Scientist: The target is a MoaD/ThiS family protein from candidate division MSBL1.

Target sequence: MKVEIDSLIGRRKHYNIIFEKDNITFADILEKISDEYEELSSKIFDDEGNLSNEVIAILSRKEEKSTSFTNTYRSGENIRSRENYLETEVKDGDKITLFPPMSGG

Starting minibinder: MSIRELIEYLKREAKRRGGEMIVPEADGLYYVALEVKGRLRPTLIPLTDEEVSKRELLSFFRAFYQ

Every structure and effect here is computed, and none rests on a binding measurement.

The first trial changes the binder with R4N, E5R and T43L. What do the old residues touch?

Colleague: R4 in the helix grazes target Y73, T43 grazes target M102, and E5 has no steady partner. Computed binding goes down, and the variant has no reliable pose. Such light contacts don't explain the loss, so the starting design remains the parent.

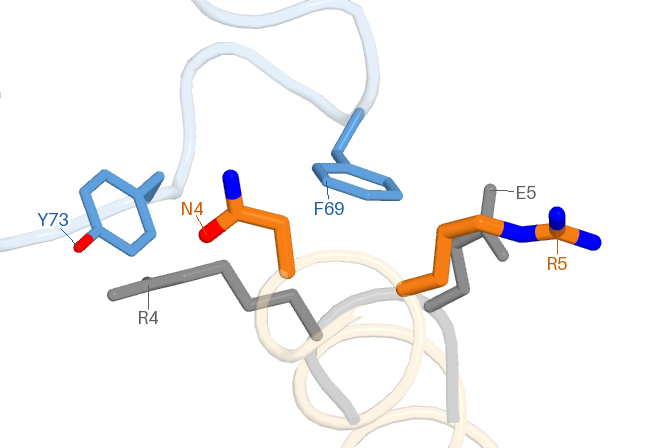
R4N and E5R overlaid on the parent's pose near target F69 and Y73, with old side chains gray, new ones orange and target residues blue. Here and below, any dashes link polar atoms that lie close in one sampled model; a bond that most other predictions lack is treated as absent in the text.

Scientist: What about E5R with A26N?

Colleague: A26, on the binder's first strand, sits against target I58, E77 and N78. This is a poorer predicted binder, with an uncertain placement. Asparagine may crowd a spot that suits alanine, though E5R could also contribute.

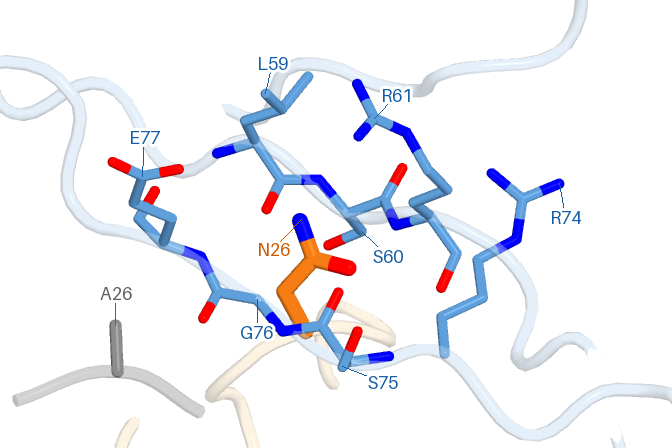
A26N overlaid on the parent's pose near target S60, R74 and E77.

Scientist: And R4Y, E20D and V32T?

Colleague: Binder E20 forms a salt bridge with target R12, while R4 and V32 only brush target Y73 and F99, respectively. Predicted binding falls, and no dependable pose emerges. Aspartate keeps the charge but is a carbon shorter, so it may struggle to reach the arginine.

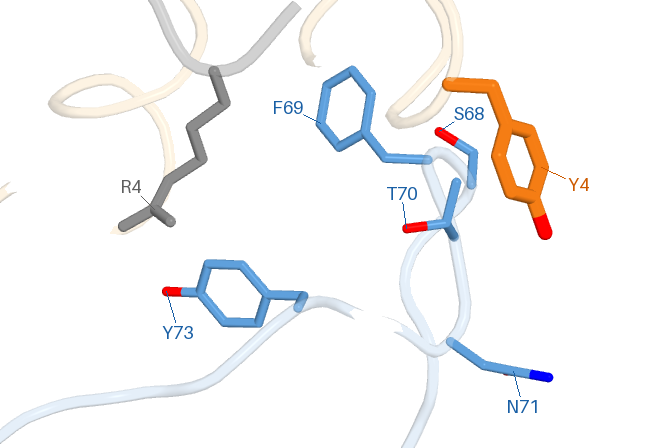
R4Y overlaid on the parent's pose near target S68, F69 and Y73.

Scientist: How do R4V, A26Q and K37W fare?

Colleague: K37 is in a loop without steady target contact, so the main contact at stake is A26's, with target I58, E77 and N78. Computed binding drops. The pose is unresolved, but crowding at binder position 26 is again plausible.

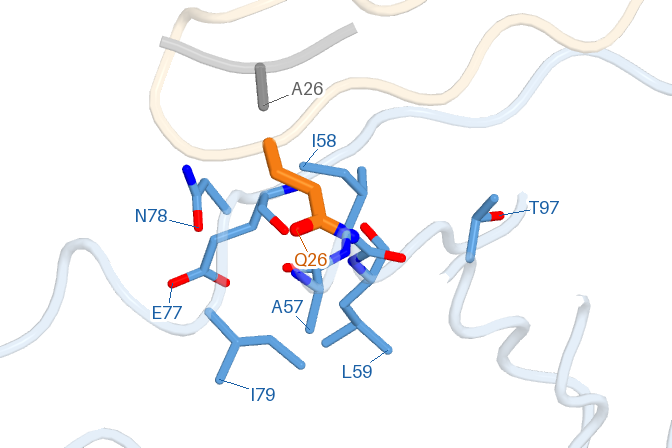
A26Q overlaid on the parent's pose near target I58, E77 and N78.

Scientist: Suppose A26H comes with Y31F?

Colleague: Besides the A26 site, this involves binder Y31, on the second strand. It lies against target I56, I58, F99 and M102 and hydrogen-bonds to target N78. The pair makes a poorer predicted binder that can't be placed reliably. Phenylalanine lacks the hydroxyl for that bond and histidine adds bulk, but their effects can't be separated.

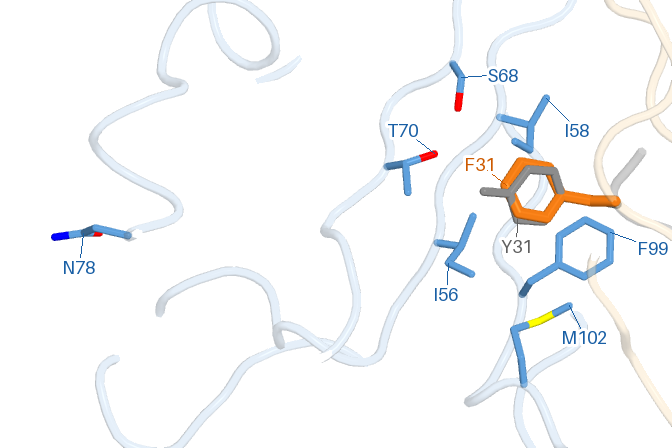
Y31F with target I56, I58, N78, F99 and M102.

Scientist: What happens with E5Y, E20Y and D27W?

Colleague: E5 has no regular partner, E20 pairs with target R12, and loop residue D27 skims target N78 and S81. Computed binding goes down, with no trustworthy pose. Tyrosine cannot form E20's salt bridge, which may be part of the cost.

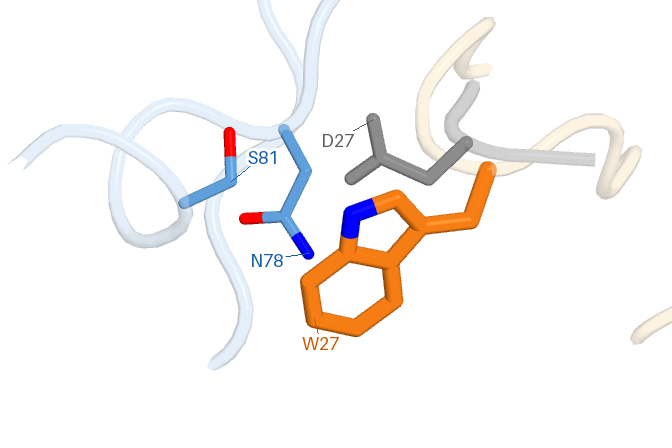
D27W overlaid on the parent's pose near target N78 and S81.

Scientist: And E25L, D27K and V32L?

Colleague: Binder E25 hydrogen-bonds to target Y73, and its backbone pairs with that of target G76. D27 and V32 touch the target only lightly. Predicted binding weakens and the placement is unclear. Leucine's side chain can't hydrogen-bond, and lysine reverses the loop residue's charge, so either might matter.

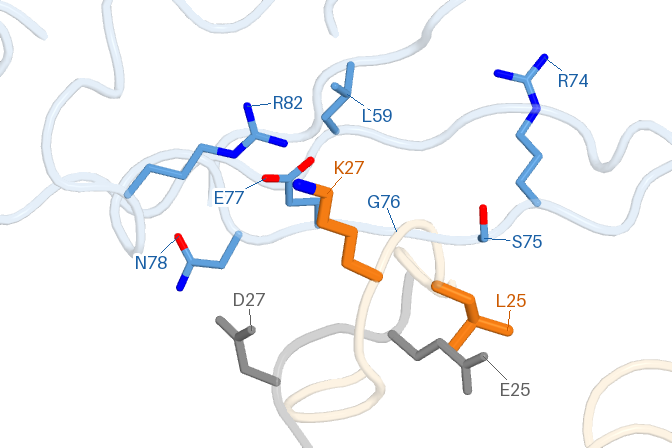
E25L and D27K overlaid on the parent's pose near target G76, N78 and R82.

Scientist: What do M21L and P42V do?

Colleague: M21 makes no steady target contact, while P42, on the third strand, rests on target F99, P100 and M102. Computed binding goes up, and this becomes the parent. L21 still has no partner, V42 lies against target F99 and M102, and binder A33 now meets F99. Some contacts go: binder I22's packing on target R12, A26's on target I58, and E25's backbone bond to target G76. Valine generally suits a strand better than proline and stays hydrophobic, which may help, though M21L could share the credit.

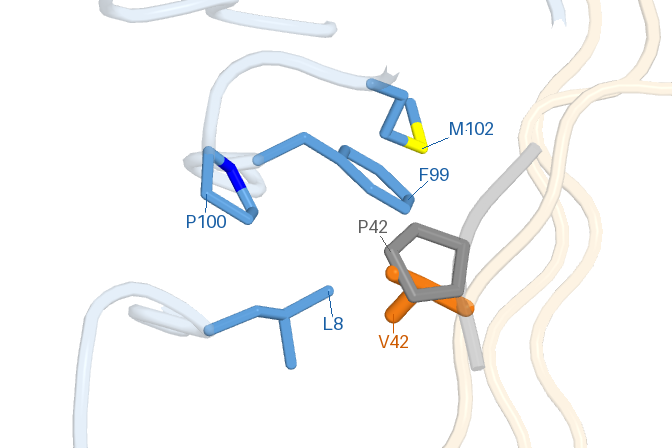
P42V with target L8, F99, P100 and M102.

Scientist: From that parent, what about D27E and L44E?

Colleague: Binder D27 now hydrogen-bonds to target N78, and L44 leans on target M102. The result is a much poorer predicted binder with no settled pose. A charge beside methionine's nonpolar side chain is probably unwelcome, and lengthening D27 could disturb its bond.

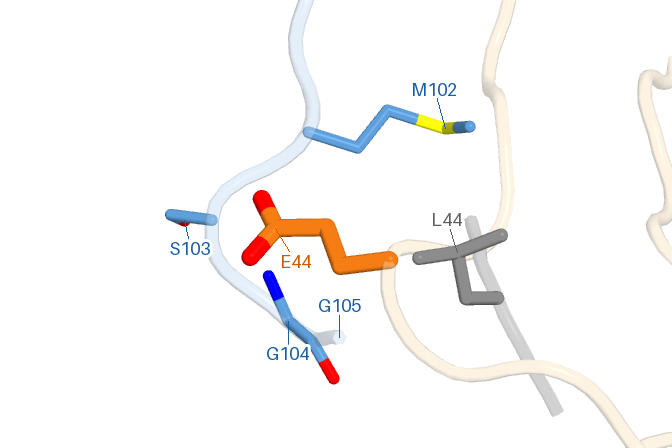
L44E overlaid on the parent's pose near target M102, S103 and G104.

Scientist: And I22M with Y31K?

Colleague: I22 only brushes target D6, R12 and T97, whereas Y31 covers the hydrophobic patch of target I56, I58, F99 and M102. Computed binding falls sharply, leaving the pose uncertain. The likelier cause is lysine, which puts a charge where a broad ring sat.

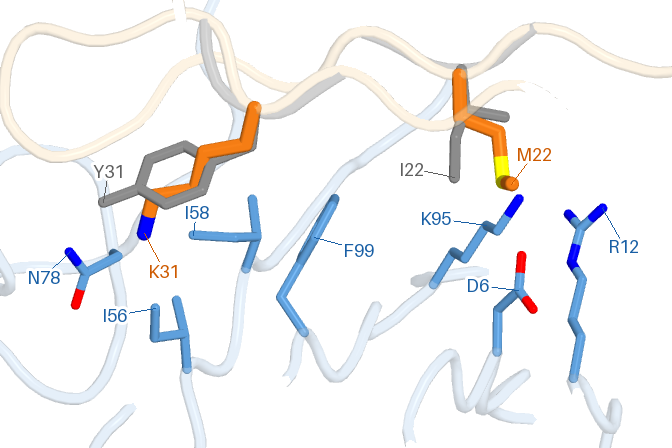
Y31K and I22M overlaid on the parent's pose near target R12, I56, I58 and F99.

Scientist: How about A26L and E35D?

Colleague: A26 contacts target E77 and N78, and E35 lies along target R12 in a salt bridge. Predicted binding goes down steeply, without a reliable pose. Every larger residue tried at binder position 26, polar or not, has come with a loss, which suggests limited room. The shorter acid may contribute too.

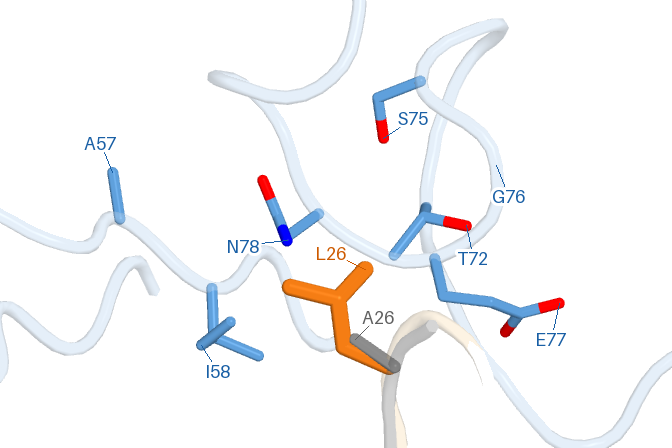
A26L overlaid on the parent's pose near target I58, E77 and N78.

Scientist: What does R4Y do alongside V32I?

Colleague: In this parent R4 has no steady contact and V32 grazes target F99. Computed binding is about the same, so the parent stays. Y4 finds no partner, I32 still only grazes F99, and binder A33 loses its packing there. Both positions seem peripheral in this pose.

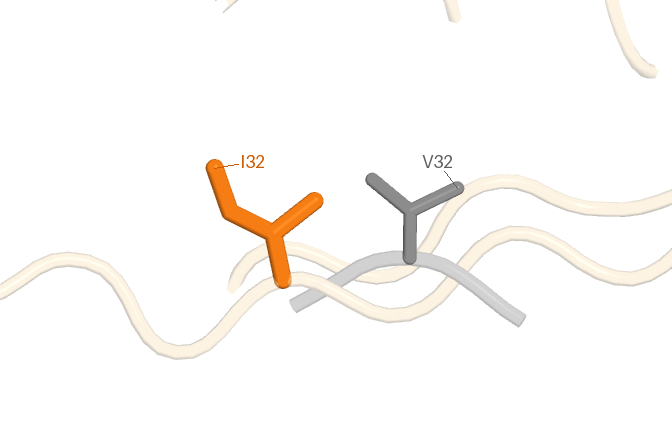
Close-up of V32I, with no target residue near enough to be drawn.

Scientist: And E25Q, E35F and L44S?

Colleague: E25 now just skims target E77, E35 pairs with target R12, and L44 sits on target M102. This is a poorer predicted binder whose placement is doubtful. Removing the acid near the arginine, or putting a polar group by the methionine, could account for it.

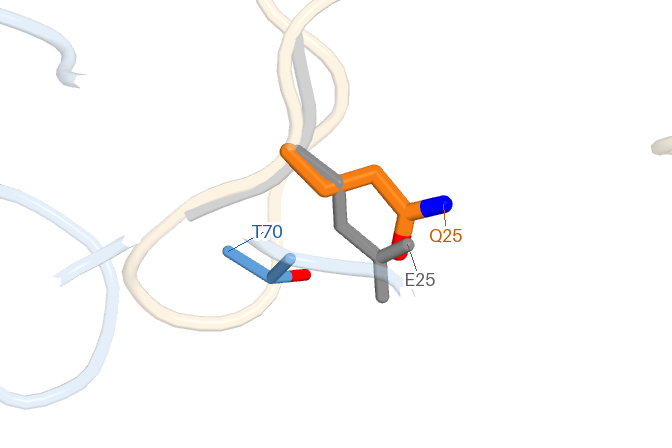
E25Q overlaid on the parent's pose near target T70.

Scientist: What if Y31R comes with E35R?

Colleague: Y31 covers the target's hydrophobic patch, and E35 balances the charge of target R12. Computed binding drops a long way, and no dependable pose remains. One arginine probably brings charge onto a nonpolar surface, while the other may repel R12.

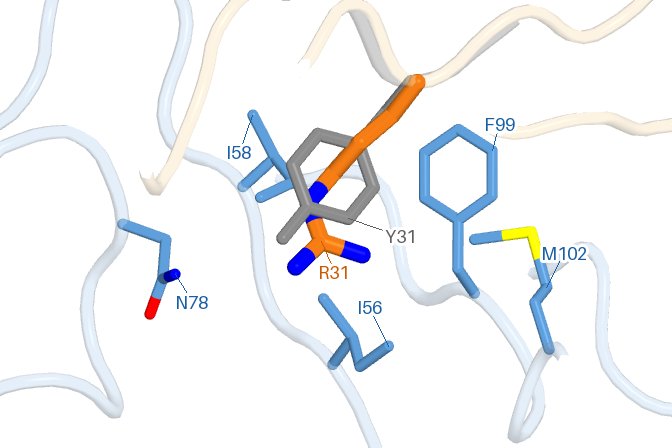
Y31R overlaid on the parent's pose near target I56, I58, F99 and M102.

Scientist: And P24S with Y31F?

Colleague: P24, on the first strand, presses against target I58 and F99, part of the patch Y31 covers. The pair gives a far poorer predicted binder with an unresolved pose. Serine offers little nonpolar surface for that patch, though the lost tyrosine hydroxyl can't be ruled out.

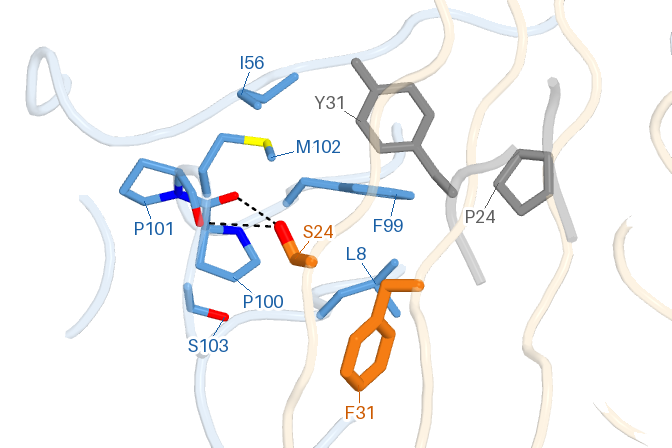
Y31F and P24S with target I56, F99, P100 and M102.

Scientist: What about K11A and L44A?

Colleague: K11, in the helix, has no steady partner, and L44 rests on target M102. Computed binding goes up greatly, making this the parent. A44 still touches M102, and A11 now meets target T72. Binder I7 packs against target Y73, E25 hydrogen-bonds to Y73, and V23 pairs its backbone with target T72. Binder P24 loses target I58, and A26 loses target N78. Smaller side chains may let the helix and first strand settle closer to the target, but neither change is tested alone.

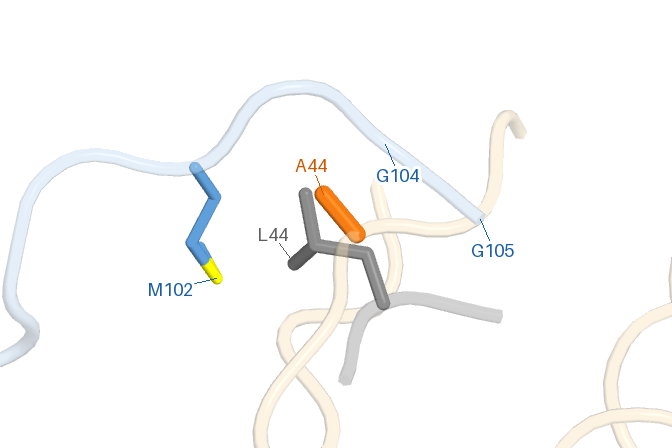
L44A with target M102, G104 and G105.

Scientist: How do P24V, Y31F and E35D fare on that parent?

Colleague: P24 now touches target F99, Y31 covers the hydrophobic patch, and E35 forms its salt bridge with target R12. This is a better predicted binder, and it is kept. V24 reaches target I58, R74, T97 and F99, F31 keeps the ring's packing partners, and D35 only grazes R12. Binder I22, V23 and E25 gain packing on target R12, Y73 and S75, respectively, while A26 loses target E77, A33 loses target F99 and V42 loses target L8. Valine plausibly fills the patch better and regularizes the strand. Y31F and E35D both appeared in earlier losses, so their effects may depend on the accompanying changes.

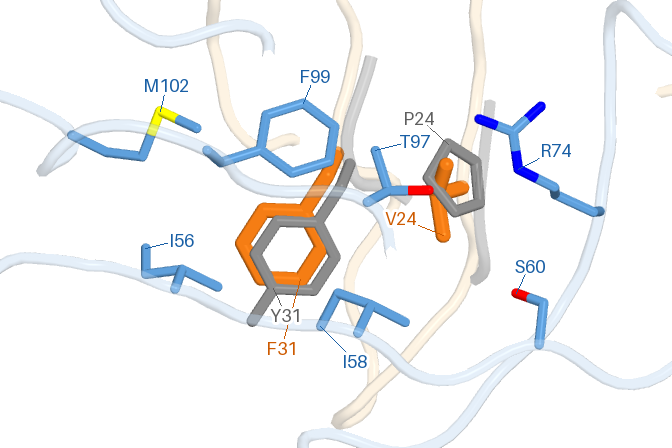
Y31F and P24V with target I56, I58, R74, T97, F99 and M102.

Scientist: Which design is best overall?

Colleague: That one, carrying K11A, M21L, P24V, Y31F, E35D, P42V and L44A. It is a far better predicted binder than the start, and its modelled interface is confident.

Final sequence: MSIRELIEYLAREAKRRGGELIVVEADGLYFVALDVKGRLRVTAIPLTDEEVSKRELLSFFRAFYQ

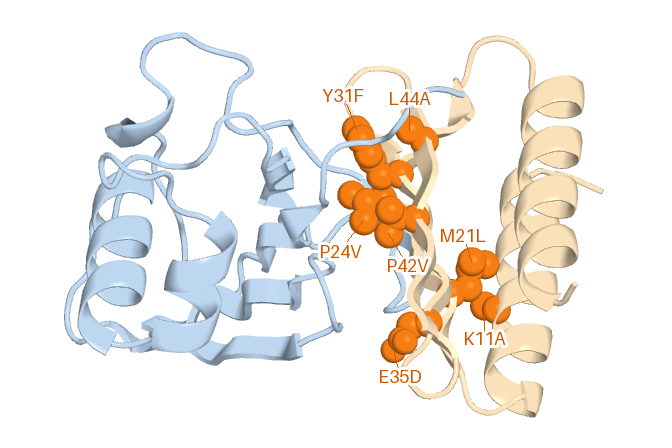
The whole final complex, with the target pale blue, the binder pale orange and side chains that differ from the start as orange spheres.

Scientist: So what does this target want from a binder?

Colleague: The predictions favor nonpolar cover for target I56, I58, F99 and M102: an aromatic ring at binder position 31, valine at 24 and 42, and alanine at 44. They favor a strand whose backbone pairs, through binder V23 and E25, with target T72, R74 and G76. Beside it, binder R4 and I7 lie against target Y73, and a small residue at 11 meets target T72. Polar contacts finish the edges, with binder E20 pairing with target R12, E25 bonding to target Y73 and D27 to target N78.

The things to avoid are less certain, because the changes always come in groups. The predictions lean against charge at binder position 31, polar residues at 24 or 44, anything larger than alanine at 26, and loss of the acids near target R12.